The target is a RiboL-PSP-HEPN domain-containing protein from Flavobacteriales.

Target sequence: MHSFSELILRSSAFLQNTLEEIENKILKELETSGATNHVKNLQMINLQKTFFFIGVFSYYEALLQERLECKNGFEETKNILKENNENELLENFIELQLIVNVLKHGKGRSYDQLFEKSDRKINIKIKAIDEAFFDEGNIDEISSLIEVNNEFIEQSIKIINDVSFKIQKYRSDIFI

Starting nanobody, numbered sequentially along its chain: EVQLVESGGGLVQAGGSLRLSCVASGIDVSKSLLAWYRQPPGNERDWVATIFRSIAIYADSVKGRFTVSRDNAKNTLYLQMNSLEPEDTATYYCWDDKSGIWGQGTLVTVSS

Predicted starting complex, target first:
């Protein structure tokens, strides 16, 4: 049986390598052409990364809830980390949850907390409400407040793996 | 054609250290999902560690003692093994996830 962290790392490797290959081809073509289709394809690549991360994190919540036999997988996980003085990992996990909430819901309490935080642990690009990540055409109308890049995905997998390791340490009857 | 060649195995006393190498050809180590596995005598092959780009994950039994790394210029994967225990005795294998290719293995024996 493979751990959740191993499966999502394999999935990430496939996704990141495939998208990087496509992105490099598009960027090379843009050196000689500024076609609108190339810009849309770059936006599509960023969207795939966002979908991947939201899916991974949402599935992880469901898995934790099932394995911990609780009403809320993430809340029980945070309780376990807090009770065992895993404060740094807890902060990282909470920050990751805030980012997912912004990706899903946009503006709101999670965005305010995240945008105003001066000591963010996770390296991400966060837009002010009226900013744009891209300067081409109508792309700003569908862009998110957070850019999901490969570094963020890799950091997220590491945090999930560390959380799973600690949960299994404190609940040795559970496999994640 | 993908080829993985492990080296660096040998006999070491408990508490000692050893570094294994896996020289790769036919793949680009810097973009590959690579793993170390080990097979104790008379047992199944067990996962040890996986590396992809900037992240490595480890089996619980080796976490904190083993470190996986790579040298992209030499297209080589490494496993640094510290605080070795007799239970670490096994044939160690390098694995490339995409191709499914294994190396030939390198034997590590940890004596008490």
């Amino acid at each position: 049986m493979h751990s959740f962290s191993e499966l999502i790392l394999r999935s990430s490797a496939f996704l990141q390598n495939t998208l990087e290959e496509i992105e490099n081809k598009i960027l090379k073509e843009l050196e000689t052409s500024g076609a609108t289709n190339h810009v849309k394809n770059l936006q599509m690549i960023n969207l795939q990364k966002t979908f991947f991360f939201i899916g991974v994190f949402s599935y992880y919540e469901a898995l934790l809830q099932e394995r911990l036999e609780c009403k809320n997988g993430f809340e029980e996980t945070k309780n376990i980390l807090k009770e065992n003085n895993e404060n740094e990992l807890l902060e990282n996990f909470i920050e990751l949850q805030l980012i997912v909430n912004v990706l899903k819901h946009g503006k709101g309490r999670s965005y305010d907390q995240l945008f105003e935080k001066s000591d963010r642990k996770i390296n991400i690009k966060i837009k002010a409400i009226d900013e744009a990540f891209f300067d081409e055409g109508n792309i700003d109308e569908i862009s998110s407040l957070i850019e999901v890049n490969n570094e963020f995905i890799e950091q997220s997998i590491k945090i999930i793996n560390d959380v799973s390791f600690k949960i299994q340490k404190y609940r040795s009857d559970i496999f994640i | 054609e993908v080829q993985l060649v492990e080296s660096g195995g040998g006999l070491v006393q408990a508490g000692g250290s050893l570094r294994l190498s896996c020289v790769a050809s036919g793949i680009d180590v810097s973009k590959s999902l690579l793993a170390w596995y080990r097979q104790p005598p008379g047992n199944e092959r067990d996962w040890v560690a996986t590396i992809f780009r900037s992240i490595a994950i480890y089996a619980d039994s080796v976490k904190g003692r083993f470190t996986v790394s790579r040298d992209n210029a030499k297209n080589t994967l490494y496993l640094q093994m510290n605080s070795l225990e007799p239970e670490d005795t096994a044939t160690y294998y390098c694995w490339d996830d995409k191709s499914g290719i294994w190396g030939q293995g390198t034997l590590v024996t940890v004596s008490s």

All structures and binding outcomes described here are computed predictions, not measurements.

Does the L33M+I55R variant of this binder hold the target more tightly or more loosely than the starting design does?

Far more loosely, the prediction says. In the starting design, binder L33 in CDR1 rests against target L9, R10 and A13, while I55 in CDR2 lies along target E154, I157 and K158. The variant cannot be placed reliably, so its contacts are unknown, and neither substitution can be blamed alone. The starting design remains the parent, the best design so far, on which each round builds.

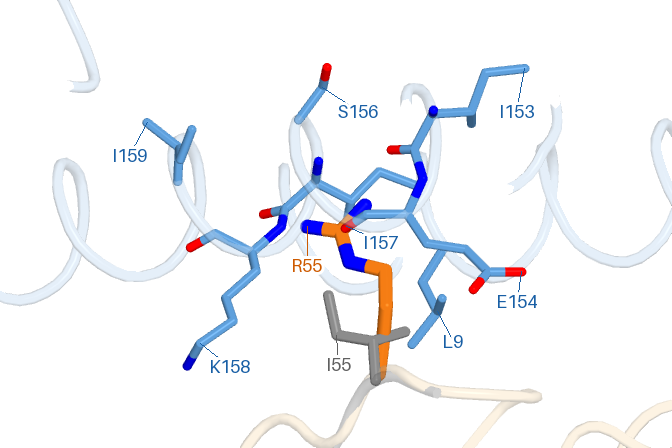
I55R laid onto the earlier pose near target E154, I157 and K158, with the old side chain gray, the new one orange and target residues blue. In every panel, a dashed line is a polar contact in that particular model; the text follows the consensus of the predictions, so the two can differ.

How does F52L alter the interaction between binder and target?

The predicted interaction is greatly diminished. Binder F52, in CDR2, spreads its ring over L9, A13, Q16 and N17 of a target helix. With leucine there, no dependable binding arrangement emerges. Leucine is also hydrophobic, but it may be too small to cover the same surface in the parent's orientation.

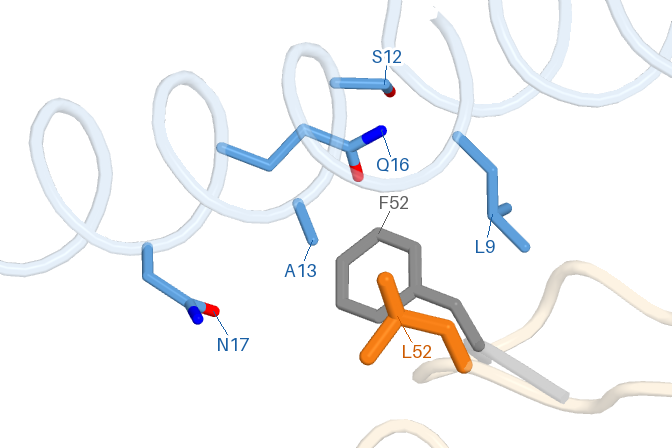
F52L beside target L9, A13, Q16 and N17.

Tighter or looser binding after R53V+I55V?

Tighter, as modelled. In CDR2, binder R53 gives up a hydrogen bond to target N17 and a salt bridge to E20, and V53 sits against target E154 instead. The shorter V55 touches target L9 and E154, where I55 touches E154, I157 and K158.

Elsewhere, binder Y37 and W47 engage target H2, and binder T50 trades its contact with target L9 for a hydrogen bond to E6. Binder K31 and D60 lose their links to target N17 and F165, respectively. Smaller side chains may let the binder settle differently, though their contributions cannot be separated. Both substitutions enter the parent.

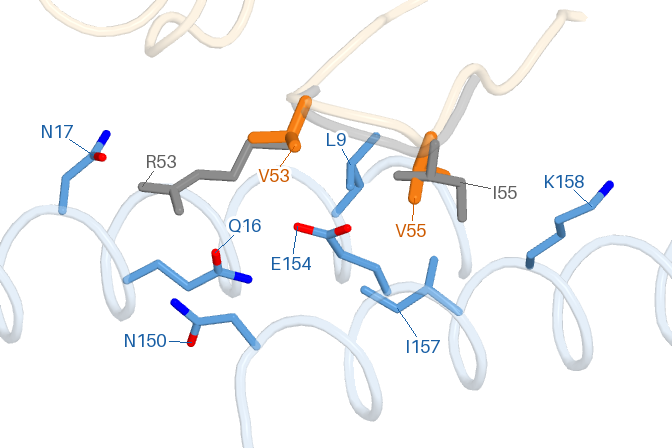
R53V+I55V with target L9, N17, E154, I157 and K158.

Does T50K sacrifice binding strength?

Yes, a great deal of predicted strength is lost. Binder T50, in CDR2, fits against target E6 and hydrogen-bonds to it. Lysine might seem a natural partner for that glutamate, but the variant finds no convincing position on the target. The site probably lacks room for so long a charged side chain.

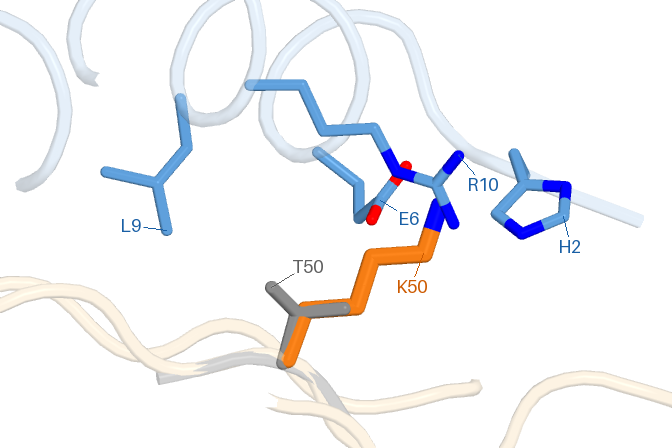
T50K laid onto the earlier pose, near target H2, E6, L9 and R10.

Does V53L+A56S make the association less stable?

No, the computed association becomes more stable. Binder L53 leans on target E154 as valine does, and CDR2 position 56 has no lasting contact as either alanine or serine. The gain appears between them, where binder S54 forms a hydrogen bond to target K158. Either substitution might adjust the loop to allow this, and both are carried forward.

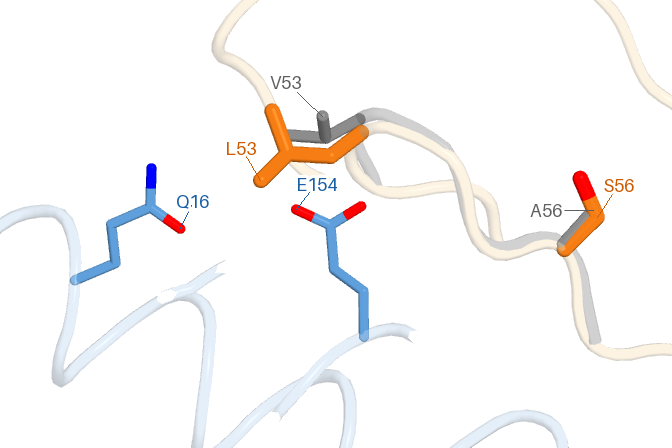
V53L+A56S with target Q16 and E154.

Does the F52L+L53V variant bind more tightly or more loosely than the new parent?

Much more loosely, by prediction. The parent's F52 covers target L9, A13 and Q16, and its L53 meets target E154, whereas the variant yields no trustworthy complex. F52L is the likelier cause, since it is damaging alone in the second round and V53 belongs to an earlier parent. The return to valine may still contribute.

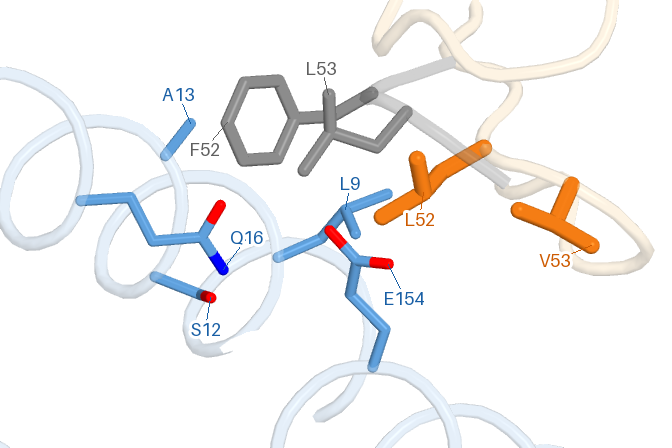
F52L+L53V near target L9, A13, Q16 and E154.

What does L33N do to the interaction?

It sharply diminishes the modelled interaction. Binder L33 offers a nonpolar surface to target L9, A13 and the long side chain of R10. Asparagine is similar in shape but ends in a polar amide, which is costly to bury without hydrogen-bond partners. That may be the trouble in the parent's orientation, although the variant's placement is too uncertain to check.

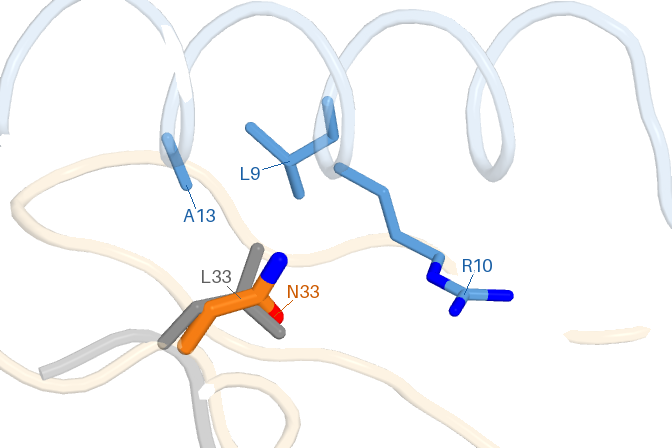
L33N facing target L9, R10 and A13.

Tighter or looser binding after L33N+F52L?

Neither, really: predicted binding is about the same, although each substitution is very harmful alone. The binder shifts on the target. Its N33 leaves the L9, R10 and A13 patch and only grazes target Q16 and E154, while L52 meets target L9 and E154.

Binder W47 and T50 now also lie against target L9, and the backbone of binder L53 hydrogen-bonds to target E154. The links from Y37 and W47 to target H2 disappear, as does the bond from T50 to target E6. The new arrangement seems to repay its losses, showing that effects need not add up when the pose changes. With no net gain, the parent stays.

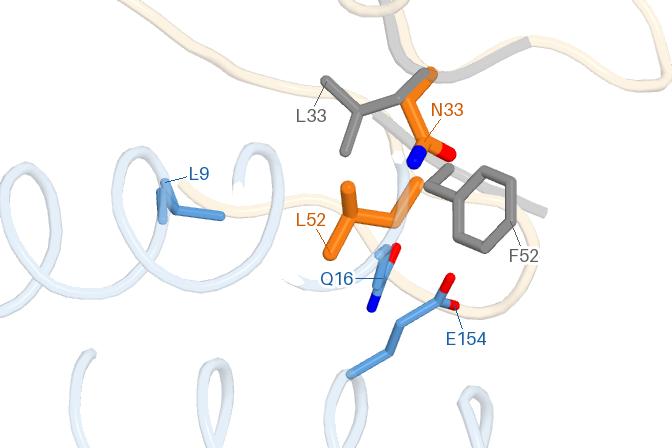
L33N+F52L with target L9, Q16 and E154, the old binder laid onto the new pose.

Does F52H cost binding strength?

Yes, predicted strength falls. Binder H52 keeps a ring against target L9 and A13 and adds a hydrogen bond to target E154. However, contact with target Q16 goes, along with the bond from binder S54 to target K158. The smaller, more polar ring apparently gives up more than its new bond returns.

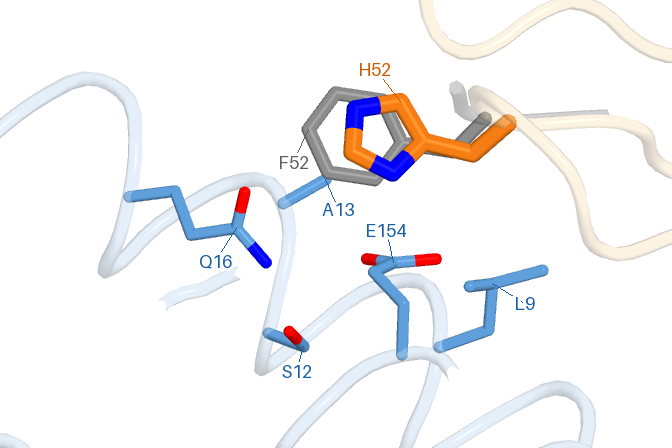
F52H among target L9, A13, Q16 and E154.

Is the association less stable with L53S?

No, it is predicted to be more stable. Binder L53 places a hydrocarbon against the charged target residue E154, whereas serine donates a hydrogen bond to it. No other contact is gained or lost, so a polar side chain plausibly suits this acidic neighbor better. S53 joins the parent.

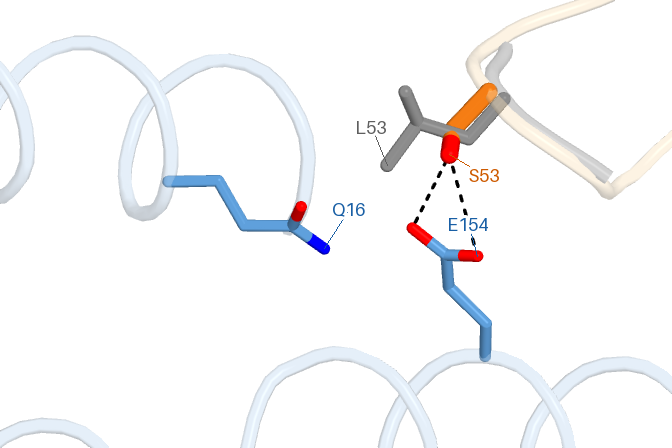
L53S beside target Q16 and E154.

Does the S54Y variant hold the target more tightly or more loosely than this parent?

Far more loosely, as computed. Binder S54 hydrogen-bonds to target E154 and, through its backbone, to K158. Tyrosine replaces these bonds with packing against E154 and a bond to the backbone of target E151. Binder D97 gains a salt bridge to target R10, but binder Y37 loses its bond to that arginine, and W47 and T50 lose packing against target H2 and E6, respectively. The bulky ring may disturb the fit well beyond its own site.

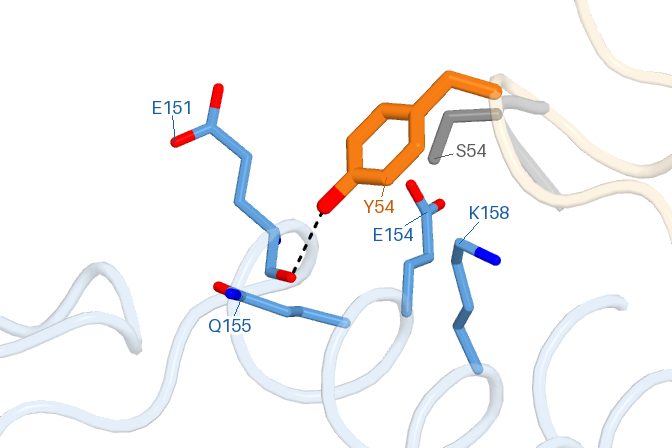
S54Y with target E151, E154, Q155 and K158.

How does W95Q change the interaction?

It leaves the predicted interaction essentially unaltered. Binder W95, in CDR3, lies against target R10, while glutamine makes no persistent contact. Meanwhile binder D97 forms a salt bridge with R10, and binder F52 reaches target N17. Either these gains compensate or the tryptophan contributes little. The parent keeps W95.

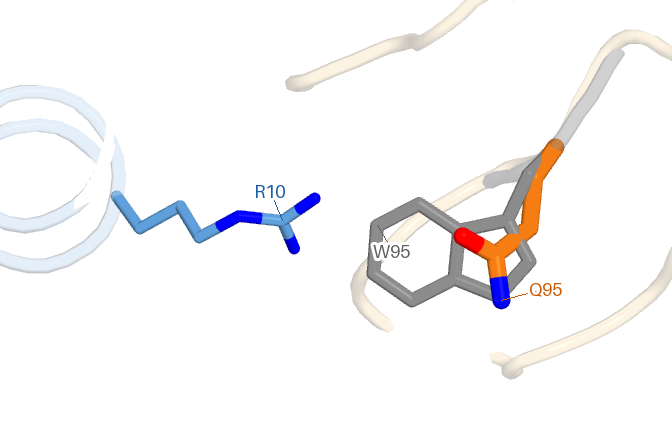
W95Q next to target R10.

Tighter or looser binding after T50L+S54V?

Much looser, according to the prediction. Binder L50 touches target E6 and L9, and V54 touches target E154, but the hydrogen bonds from these positions to target E6, E154 and K158 are gone. Binder Y37 also leaves target H2, and L33 leaves target L9. New contacts from binder F52 to target N17 and from D97 to target R10 do not make up the difference. Removing hydroxyls beside glutamates is a plausible cause, though this round cannot divide the blame.

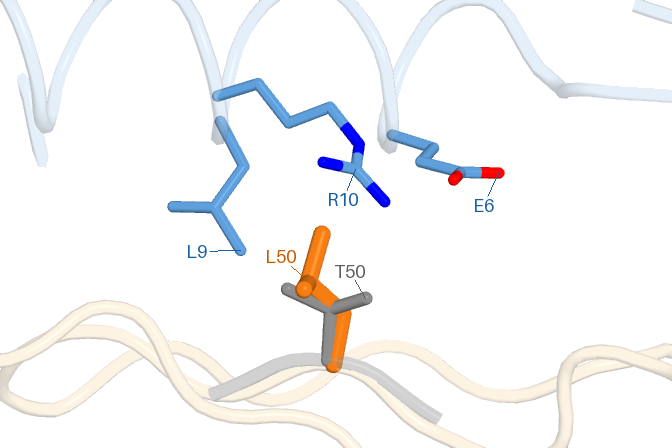
T50L near target E6, L9 and R10.

Does I57N sacrifice binding strength?

Yes, expected strength drops steeply. Binder I57, in CDR2, nestles against target S5, E6 and N161. Asparagine hydrogen-bonds to E6, N161 and the backbone of S5, and binder T50 and F52 gain contact with target L9 and N17, respectively. Yet the binder's framework loses its hold, with Y37 leaving target H2 and D60 losing its bond to target Q168. New hydrogen bonds must repay the cost of shedding water, and these seem a poor exchange for isoleucine's fit.

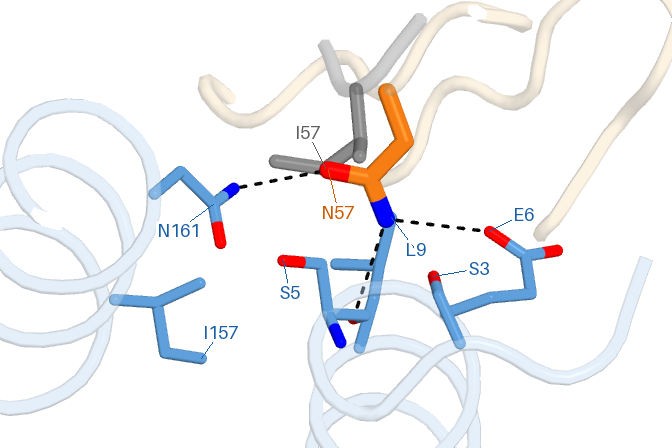
I57N among target S5, E6, L9 and N161.

Does T50V destabilize the association?

Yes, the modelled association is far less stable, with no well-defined bound arrangement. Valine has nearly the shape of threonine, with a methyl in place of the hydroxyl. This makes it the cleanest evidence that, in the parent's pose, the hydrogen bond from binder T50 to target E6 matters.

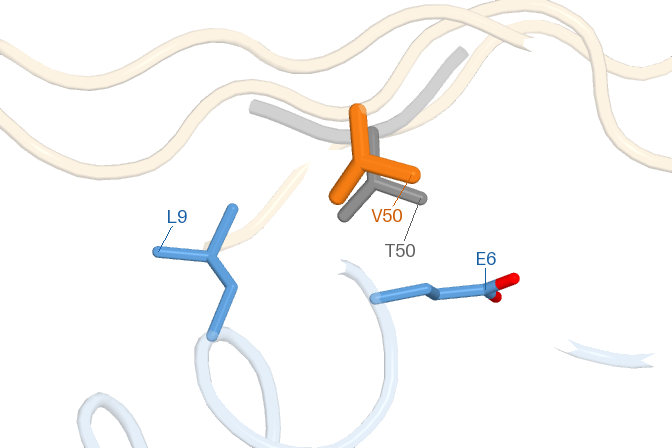
T50V beside target E6 and L9.

Does the S53K variant bind more tightly or more loosely than the parent?

Neither; it is predicted to bind about as well. Binder K53 lies against target E154 without serine's hydrogen bond, and no salt bridge appears, while binder F52 gains contact with target N17. Since lysine matches serine and serine beats leucine, polarity may matter more here than a particular bond. The parent keeps S53.

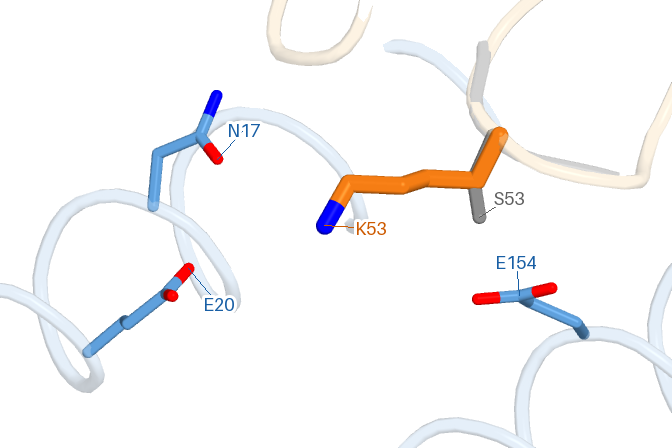
S53K with target N17, E20 and E154.

How does F52G+S53G alter the interaction?

The computed interaction is severely diminished, and the binder has no reliable placement. The glycines remove both the ring that covers target L9, A13 and Q16 and the hydroxyl that bonds to target E154. They probably also make CDR2 more flexible, though these effects cannot be told apart. The parent is unchanged.

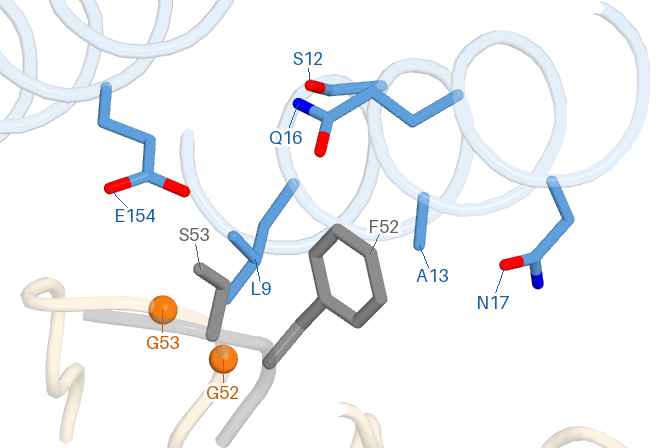
F52G+S53G near target L9, A13, Q16 and E154.

The best design overall is the parent from the tenth round. It differs from the start by R53S+I55V+A56S and is predicted to bind far better, with a confidently modelled interface.

Final sequence: EVQLVESGGGLVQAGGSLRLSCVASGIDVSKSLLAWYRQPPGNERDWVATIFSSVSIYADSVKGRFTVSRDNAKNTLYLQMNSLEPEDTATYYCWDDKSGIWGQGTLVTVSS

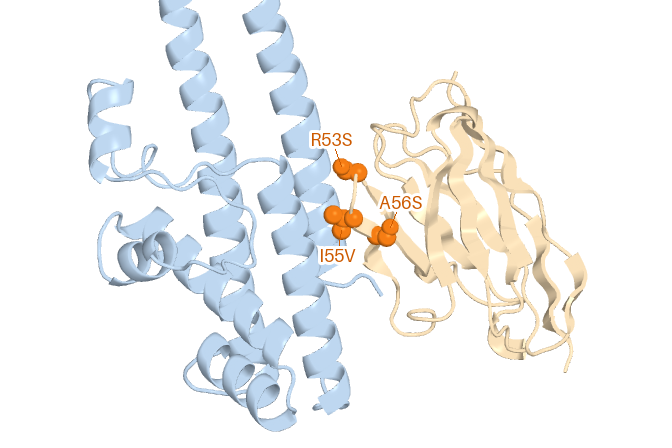
The whole final complex, with the target pale blue, the binder pale orange and side chains that differ from the start as orange spheres.

Against this target, the predictions favor a hydrophobic center bordered by small hydrogen-bonding side chains. Binder L33 and the aromatic F52 cover the helical patch around target L9 and A13. Binder V55 spans target L9, E154 and K158, and I57 supplies nonpolar packing against target S5, E6 and N161.

At the target's glutamates, the predictions favor hydroxyls: binder T50 for E6 and S54 for E154. Binder position 53 does best with a polar residue, serine or lysine, and position 95 tolerates glutamine. The separate value of V55 and S56 is unknown, since each arrives with another substitution. The binder's framework also takes part, with Y37 and W47 at target H2, D60 at target Q168 and K63 at target F165.

The predictions argue against replacing binder T50, putting bulk at 54, making 33 or 57 polar, or shrinking F52. L33N+F52L escapes its expected penalty in a shifted pose, but only breaks even. Added hydrogen bonds alone are a poor guide, since both F52H and I57N gain them while predicted binding weakens.